The target is a Bro-N domain-containing protein from Bacteroidales.

Target sequence: MKREIITIDEYGRLNMPTDTVSVWMTEAEIVELFGTTAGAVHTGIKAIFKENALHDYEVRKYVRLKNGNGADVYNLEMVVALAFRIRSQGATRLREYILRTLGAVNKRPAINILMACTHKTGGHSRQIFH

Starting binder sequence: MSEEREERRRRLERRIEELREMIRELDERLEESRDKGRRAIILRKIVSYVRQLISAVNELARV

In silico complex, binder last:
Amino acid sequence: MKREIITIDEYGRLNMPTDTVSVWMTEAEIVELFGTTAGAVHTGIKAIFKENALHDYEVRKYVRLKNGNGADVYNLEMVVALAFRIRSQGATRLREYILRTLGAVNKRPAINILMACTHKTGGHSRQIFH
Amino acid sequence: MSEEREERRRRLERRIEELREMIRELDERLEESRDKGRRAIILRKIVSYVRQLISAVNELARV
């Protein structure tokens, strides 16, 4: 079984897998996505469980990674909940993607259908098709 | 023939925009709420609508 993760590429584009049930991310992968600290992610996860916003058995499972080590992974529900709790550049990008980019119609297709994303995420700026 | 596909596409586009509006309103309520129980309910609703939004977007891509 192959798990998927949400990433931000070198162009600043957020890559959301099409099959949402396949999204399972380690804390380290969430830290990378959000561009924040391990402490912030860990604290956010604990708060979400303590508040009963989500339950462990619903959103966490243990898997063996490709490197042979075992790790806890969190599904899309946890990642989204964290994005709406954590202040970080990557979390803001995920919220913006959800609210503005995902499923957008009437995009401005140019002959070069590229979206320039100038920014701090990865420190790059490139035209991106959309 | 393509009339049905076009109507389905318009329905999905309206639903996507409705889902976005609902998520936006819930996010505003979340920022205003201090009560842990209320915040948990709001977050659960946000997550549910986000899953529906992604599903609708994927369906639209197949139209």

All structures and binding effects described here were computed, and none was measured.

The first mutant was Ile46Leu, in the binder's second helix, where the isoleucine rested against target Phe84. It was predicted to diminish binding, and the starting sequence remained the working design. Leucine still reached Phe84, so the contacts alone did not explain the loss, though the different branching may have fitted the ring less well.

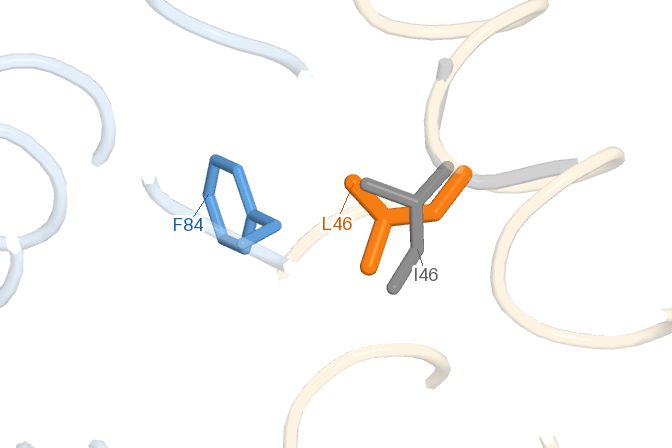
Ile46Leu is overlaid beside target Phe84, with the old side chain gray, the new one orange and target residues blue. Throughout, dashed lines are the polar contacts of just the one model drawn; the text counts only contacts that most of the models share.

Arg44Lys/Arg51Lys changed two residues of the same helix. Arg44 had grazed target Ala53, while Arg51 lay against target Glu77 and formed a salt bridge with it. Predicted binding was essentially unchanged, and the pair was set aside. Lys44 settled against Ala53 and Lys51 kept the salt bridge, suggesting that either positive side chain could partner Glu77.

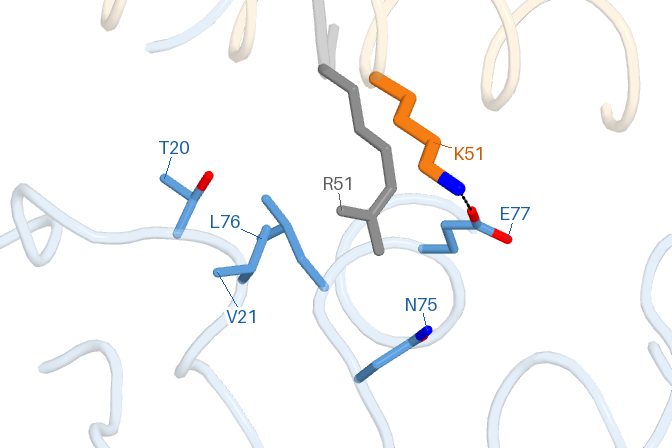
Arg51Lys is shown with target Leu76, Glu77 and their neighbors.

In the first helix, Glu13Arg/Ile23Leu replaced a glutamate touching target Val105 and an isoleucine touching target Phe84 and Leu99. This made no appreciable difference to predicted binding and was not kept. Arg13 still met Val105. Leu23 lost Phe84 and only brushed Leu99, but binder Arg24 now leaned on Leu99, perhaps compensating.

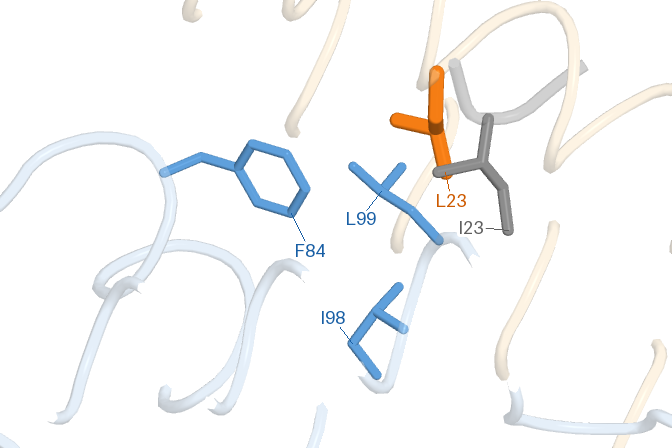
Ile23Leu appears with target Phe84, Ile98 and Leu99.

Asn58Leu altered a residue late in the second helix that had no consistent contact with the target. Binding was predicted to stay about level, so Asn58 remained. The leucine reached target Val21, but this added hydrophobic contact apparently counted for little.

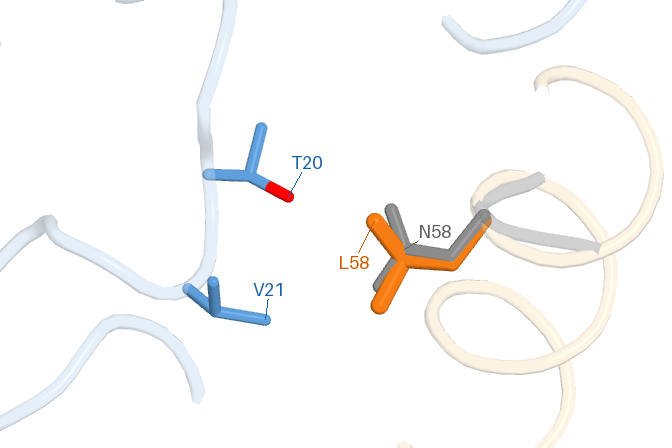
Asn58Leu is overlaid near target Thr20 and Val21.

Arg20Met/Ile46Pro changed both helices. Arg20 had lain along target Leu99 and hydrogen-bonded to the backbone of target Leu102, and Ile46 had touched target Phe84. The mutant was predicted to diminish binding sharply and was discarded. It could not be placed reliably on the target. Methionine cannot donate that hydrogen bond and proline disrupts helices, so either could have been responsible.

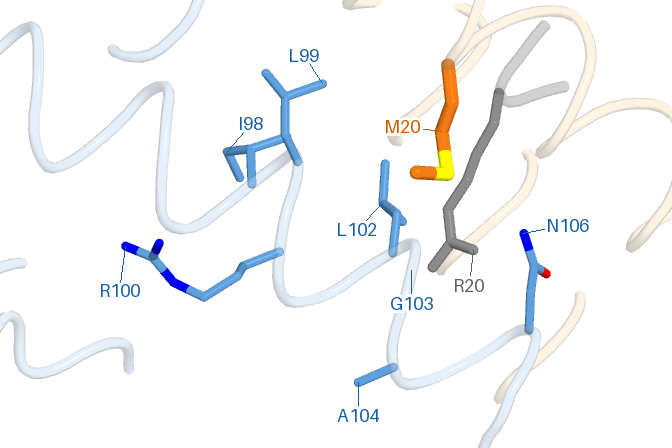
Arg20Met is shown by target Leu99, Leu102 and nearby residues.

Arg20Phe/Leu43Ala replaced the same arginine along with a second-helix leucine that contacted target Phe84 and Arg85. A large drop in predicted binding ruled this pair out. The binder shifted, with Phe20 against target Phe84 and Leu99 and Ala43 scarcely reaching target Glu51, Ala53 and Arg85. Losing both a hydrogen bond and the leucine's bulk probably loosened the fit.

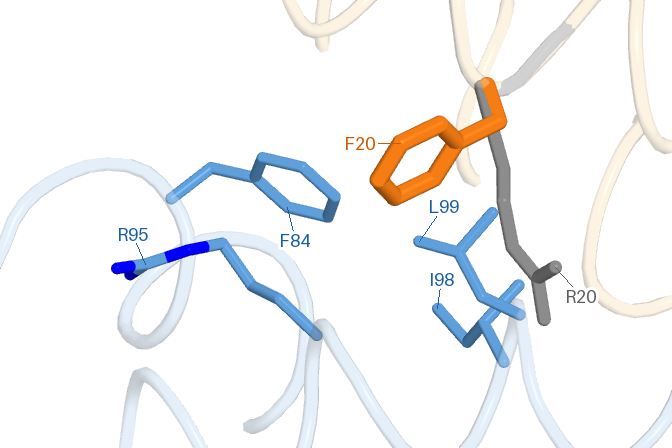
Arg20Phe is overlaid among target Phe84, Arg95, Ile98 and Leu99.

Leu30His/Ile46Leu combined the earlier leucine substitution with a change at first-helix Leu30, which had only skimmed target Phe84, the partner of Ile46. The prediction was for much the same binding, and the working design stood. Both new residues kept those contacts, but the binder moved, bringing its Ile16 to target Gly103 and its Leu43 to target Ala81 while losing contacts elsewhere. That repositioning may have offset the cost seen with Ile46Leu alone.

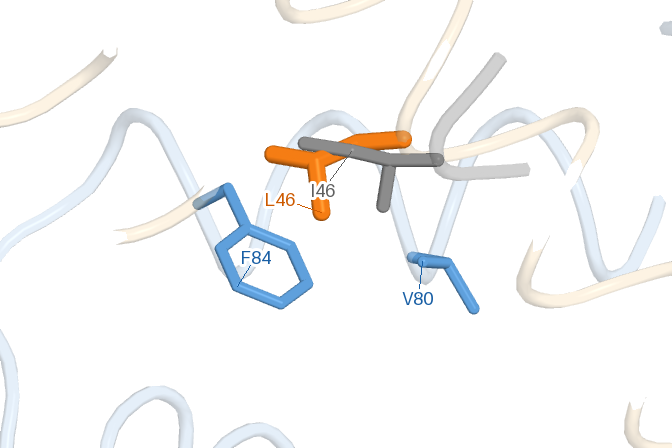
Ile46Leu is drawn with target Val80 and Phe84.

Ile46Trp/Ile54Ser replaced two second-helix isoleucines, which had rested on target Phe84 and Leu76, respectively. It was predicted to diminish binding greatly and was dropped. No dependable complex emerged. Tryptophan may have crowded Phe84, or the small, polar serine may have left Leu76 uncovered.

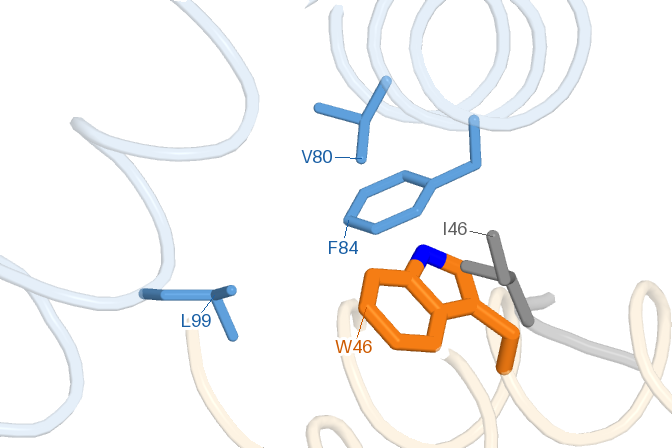
Ile46Trp is shown with target Val80, Phe84 and Leu99.

Arg20Phe on its own changed the residue that met target Leu99 and the Leu102 backbone. The mutation was predicted to diminish binding, so it was rejected. The ring touched target Leu99 and Gly103 but made no hydrogen bond, and binder Val57 lost Gly103. Position 20 therefore seemed to need a donor as well as nonpolar bulk. The steeper fall with Arg20Phe/Leu43Ala also implied that shrinking residue 43 had its own cost.

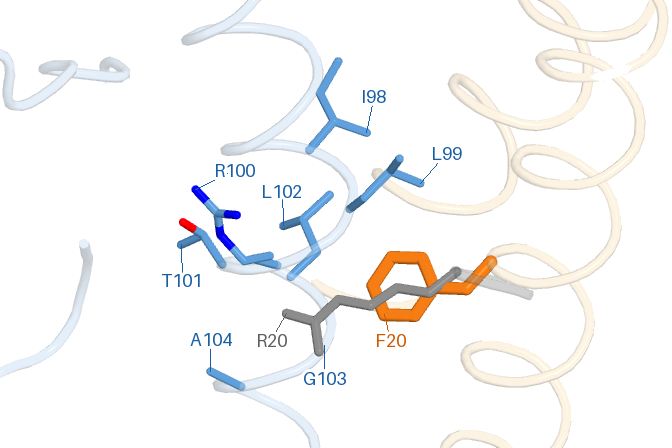
Arg20Phe appears beside target residues Ile98 through Ala104.

Glu13Phe put an aromatic ring where glutamate had touched target Val105. Predicted binding hardly moved, and the glutamate stayed. Phe13 found no lasting partner, which suggested that the Val105 contact was dispensable.

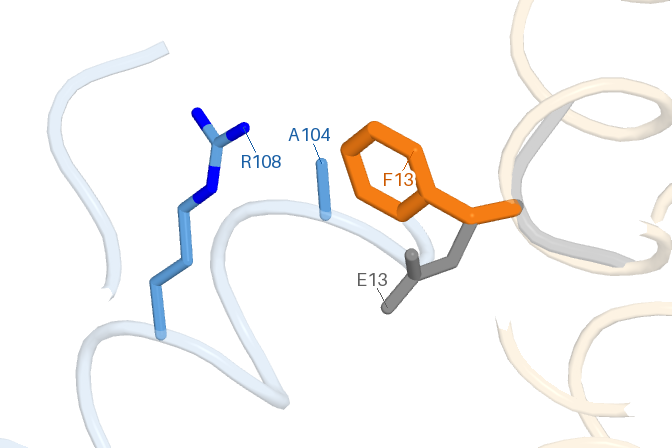
Glu13Phe is overlaid near target Ala104 and Arg108.

Arg44Gly/Arg51Phe replaced the arginine that brushed target Ala53 and the one paired with target Glu77. Here the computed effect was to diminish binding severely, and neither mutation was retained. The binder's placement became uncertain. Phenylalanine cannot form the salt bridge and glycine tends to destabilize a helix, but their effects could not be separated.

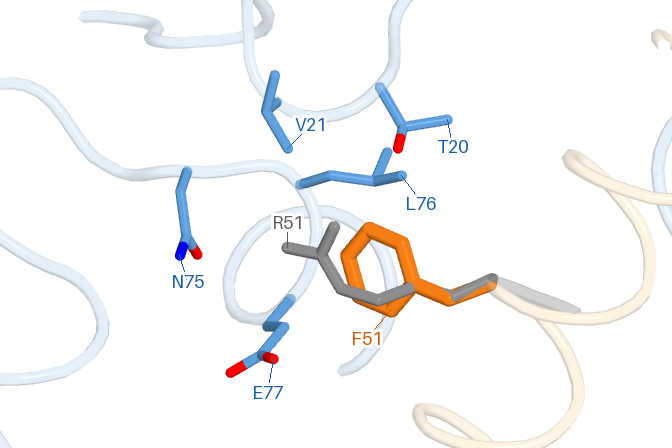
Arg51Phe is superimposed on the earlier complex near target Leu76 and Glu77.

Arg20Lys/Arg44Lys exchanged the arginine at target Leu99 and Leu102 and the one at the edge of target Ala53. The pair was predicted to boost binding greatly and became the working design. Lys20 preserved both the Leu99 contact and the hydrogen bond to the Leu102 backbone. Lys44 lay against Ala53 and donated a hydrogen bond to the backbone of target Glu51. Lysine's slimmer tip may have suited these backbone oxygens. Neither mutation was tried alone, however, and Arg44Lys had brought no gain alongside Arg51Lys.

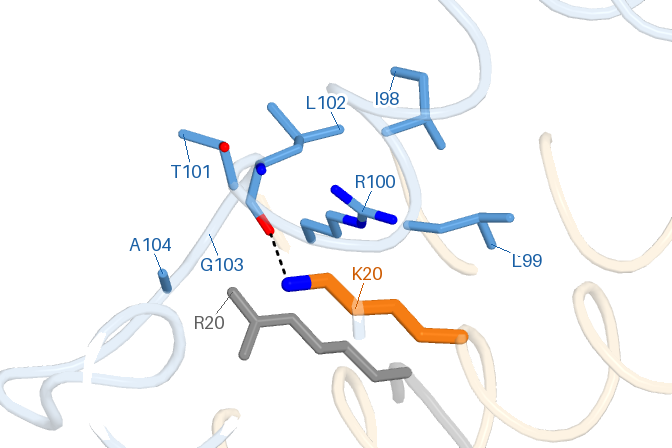
Arg20Lys is shown along target Ile98 through Ala104, including Leu102.

Asn58Arg came next, replacing an asparagine that now hydrogen-bonded to target Thr20. It was predicted to boost binding and was carried forward. Arg58 bonded to both the side chain and backbone of Thr20 and lay against target Val21. Elsewhere, binder Asp27 and Glu31 gained salt bridges to target Arg87. Since leucine had reached Val21 without benefit in the starting design, arginine's combination of length and hydrogen bonding was a plausible advantage.

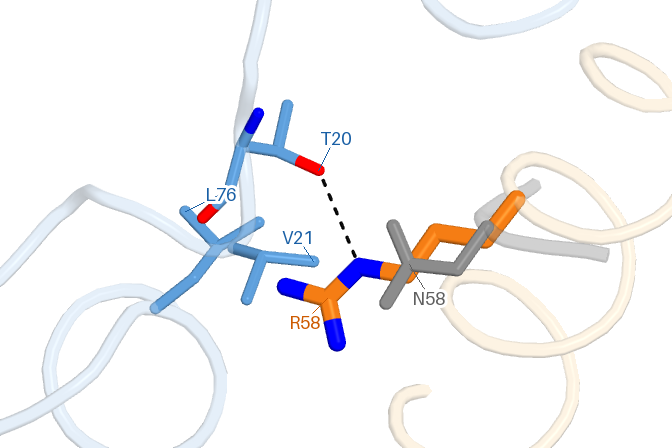
Asn58Arg is drawn with target Thr20, Val21 and Leu76.

Leu30Tyr/Leu43Phe enlarged two leucines. Leu30 had been in faint contact with target Phe84 and Arg87, while Leu43 sat on target Phe84 and Arg85. Together the mutations were predicted to boost binding, and both joined the working design. Tyr30 still touched the target only lightly, but Phe43 added target Ile48, Ala53 and Ala81 to the leucine's partners. Its ring probably filled this largely hydrophobic hollow more completely.

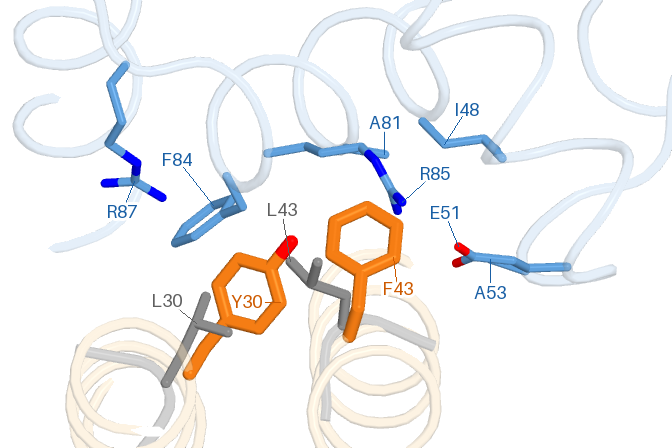
Leu43Phe and Leu30Tyr appear with target Ile48, Ala53, Ala81, Phe84, Arg85 and Arg87.

Tyr30Leu/Val50Ile reversed the tyrosine, which skimmed target Phe84, Arg85 and Arg87, and enlarged a second-helix valine lying on target Val80 and Phe84. With predicted binding about equal, the working design was left as it was. Ile50 kept the valine's partners and Leu30 just grazed Phe84. Unless Ile50 masked a loss, this pointed to Phe43 as the main source of the preceding gain.

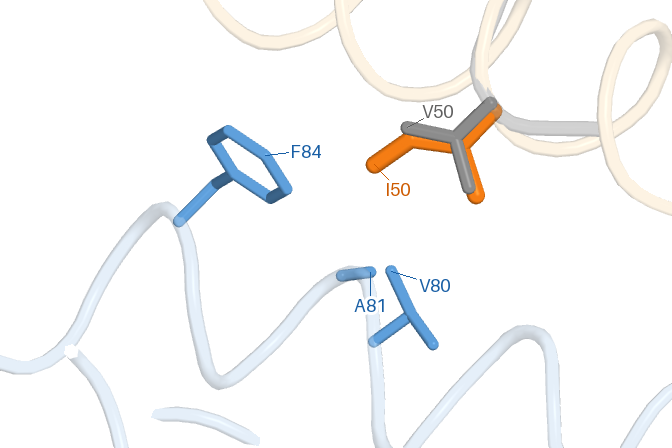
Val50Ile is shown with target Val80, Ala81 and Phe84.

Arg5Lys changed a residue near the start of the first helix with no regular target partner. It was predicted to be neutral for binding and was not adopted. Lys5 likewise made no stable contact, as might be expected away from the interface.

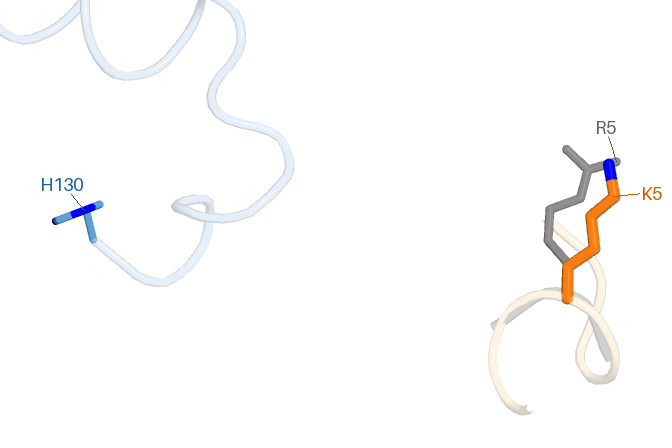
Arg5Lys is drawn with target His130.

Ile23Pro/Val47Ala replaced the isoleucine on target Phe84 and Leu99 and a second-helix valine touching target Ala53, Leu54 and Ala81. The prediction was that it would diminish binding, and it was not kept. Pro23 retained both partners, but Ala47 reached only Ala53, and binder Arg51 lost target Leu54. Thinner packing, strain from a mid-helix proline, or both could have accounted for the decline.

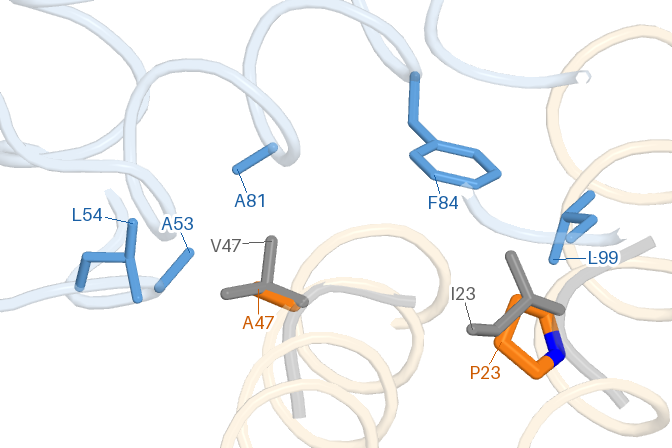
Val47Ala and Ile23Pro appear with target Ala53, Leu54, Ala81, Phe84 and Leu99.

The best design overall carried Arg20Lys/Leu30Tyr/Leu43Phe/Arg44Lys/Asn58Arg. It had a confidently modelled interface and was predicted to bind far better than the starting binder.

Final binder sequence: MSEEREERRRRLERRIEELKEMIRELDERYEESRDKGRRAIIFKKIVSYVRQLISAVRELARV

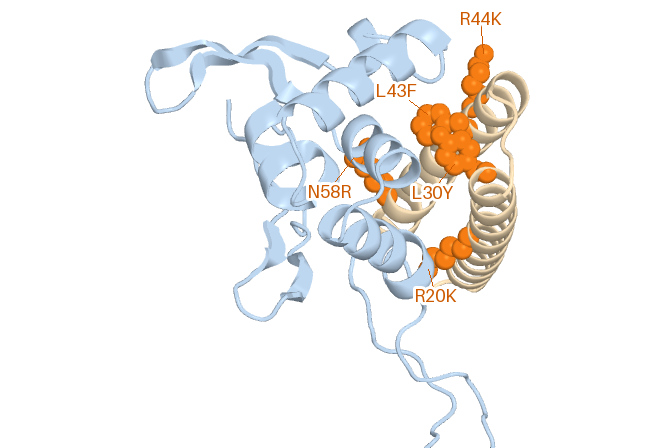
The whole final complex has the target in pale blue, the binder in pale orange and side chains that differ from the start as orange spheres.

The predictions favored a hydrophobic center built around target Phe84. On the binder, that meant phenylalanine at 43 to fill the neighboring hollow, isoleucine at 23 and 46, valine at 47, and valine or isoleucine at 50. Binder Ile54 extended this surface to target Leu76, and Val57 met target Leu102 and Gly103.

Around that center, the predictions favored long, positive side chains: lysine at binder position 20 for the target Leu102 backbone, lysine at 44 beside target Ala53, arginine or lysine at 51 for target Glu77, and arginine at 58 for target Thr20 and Val21. Binder Asp27 and Glu31 supplied opposite charges for target Arg87, though their value was never tested, and positions 5, 13 and 30 appeared tolerant.

The predictions argued against phenylalanine at binder position 20. On the weaker evidence of paired mutations, they also disfavored removing the charge at 51, shrinking 43, 47 or 54, placing tryptophan at 46, and putting proline or glycine within the helices.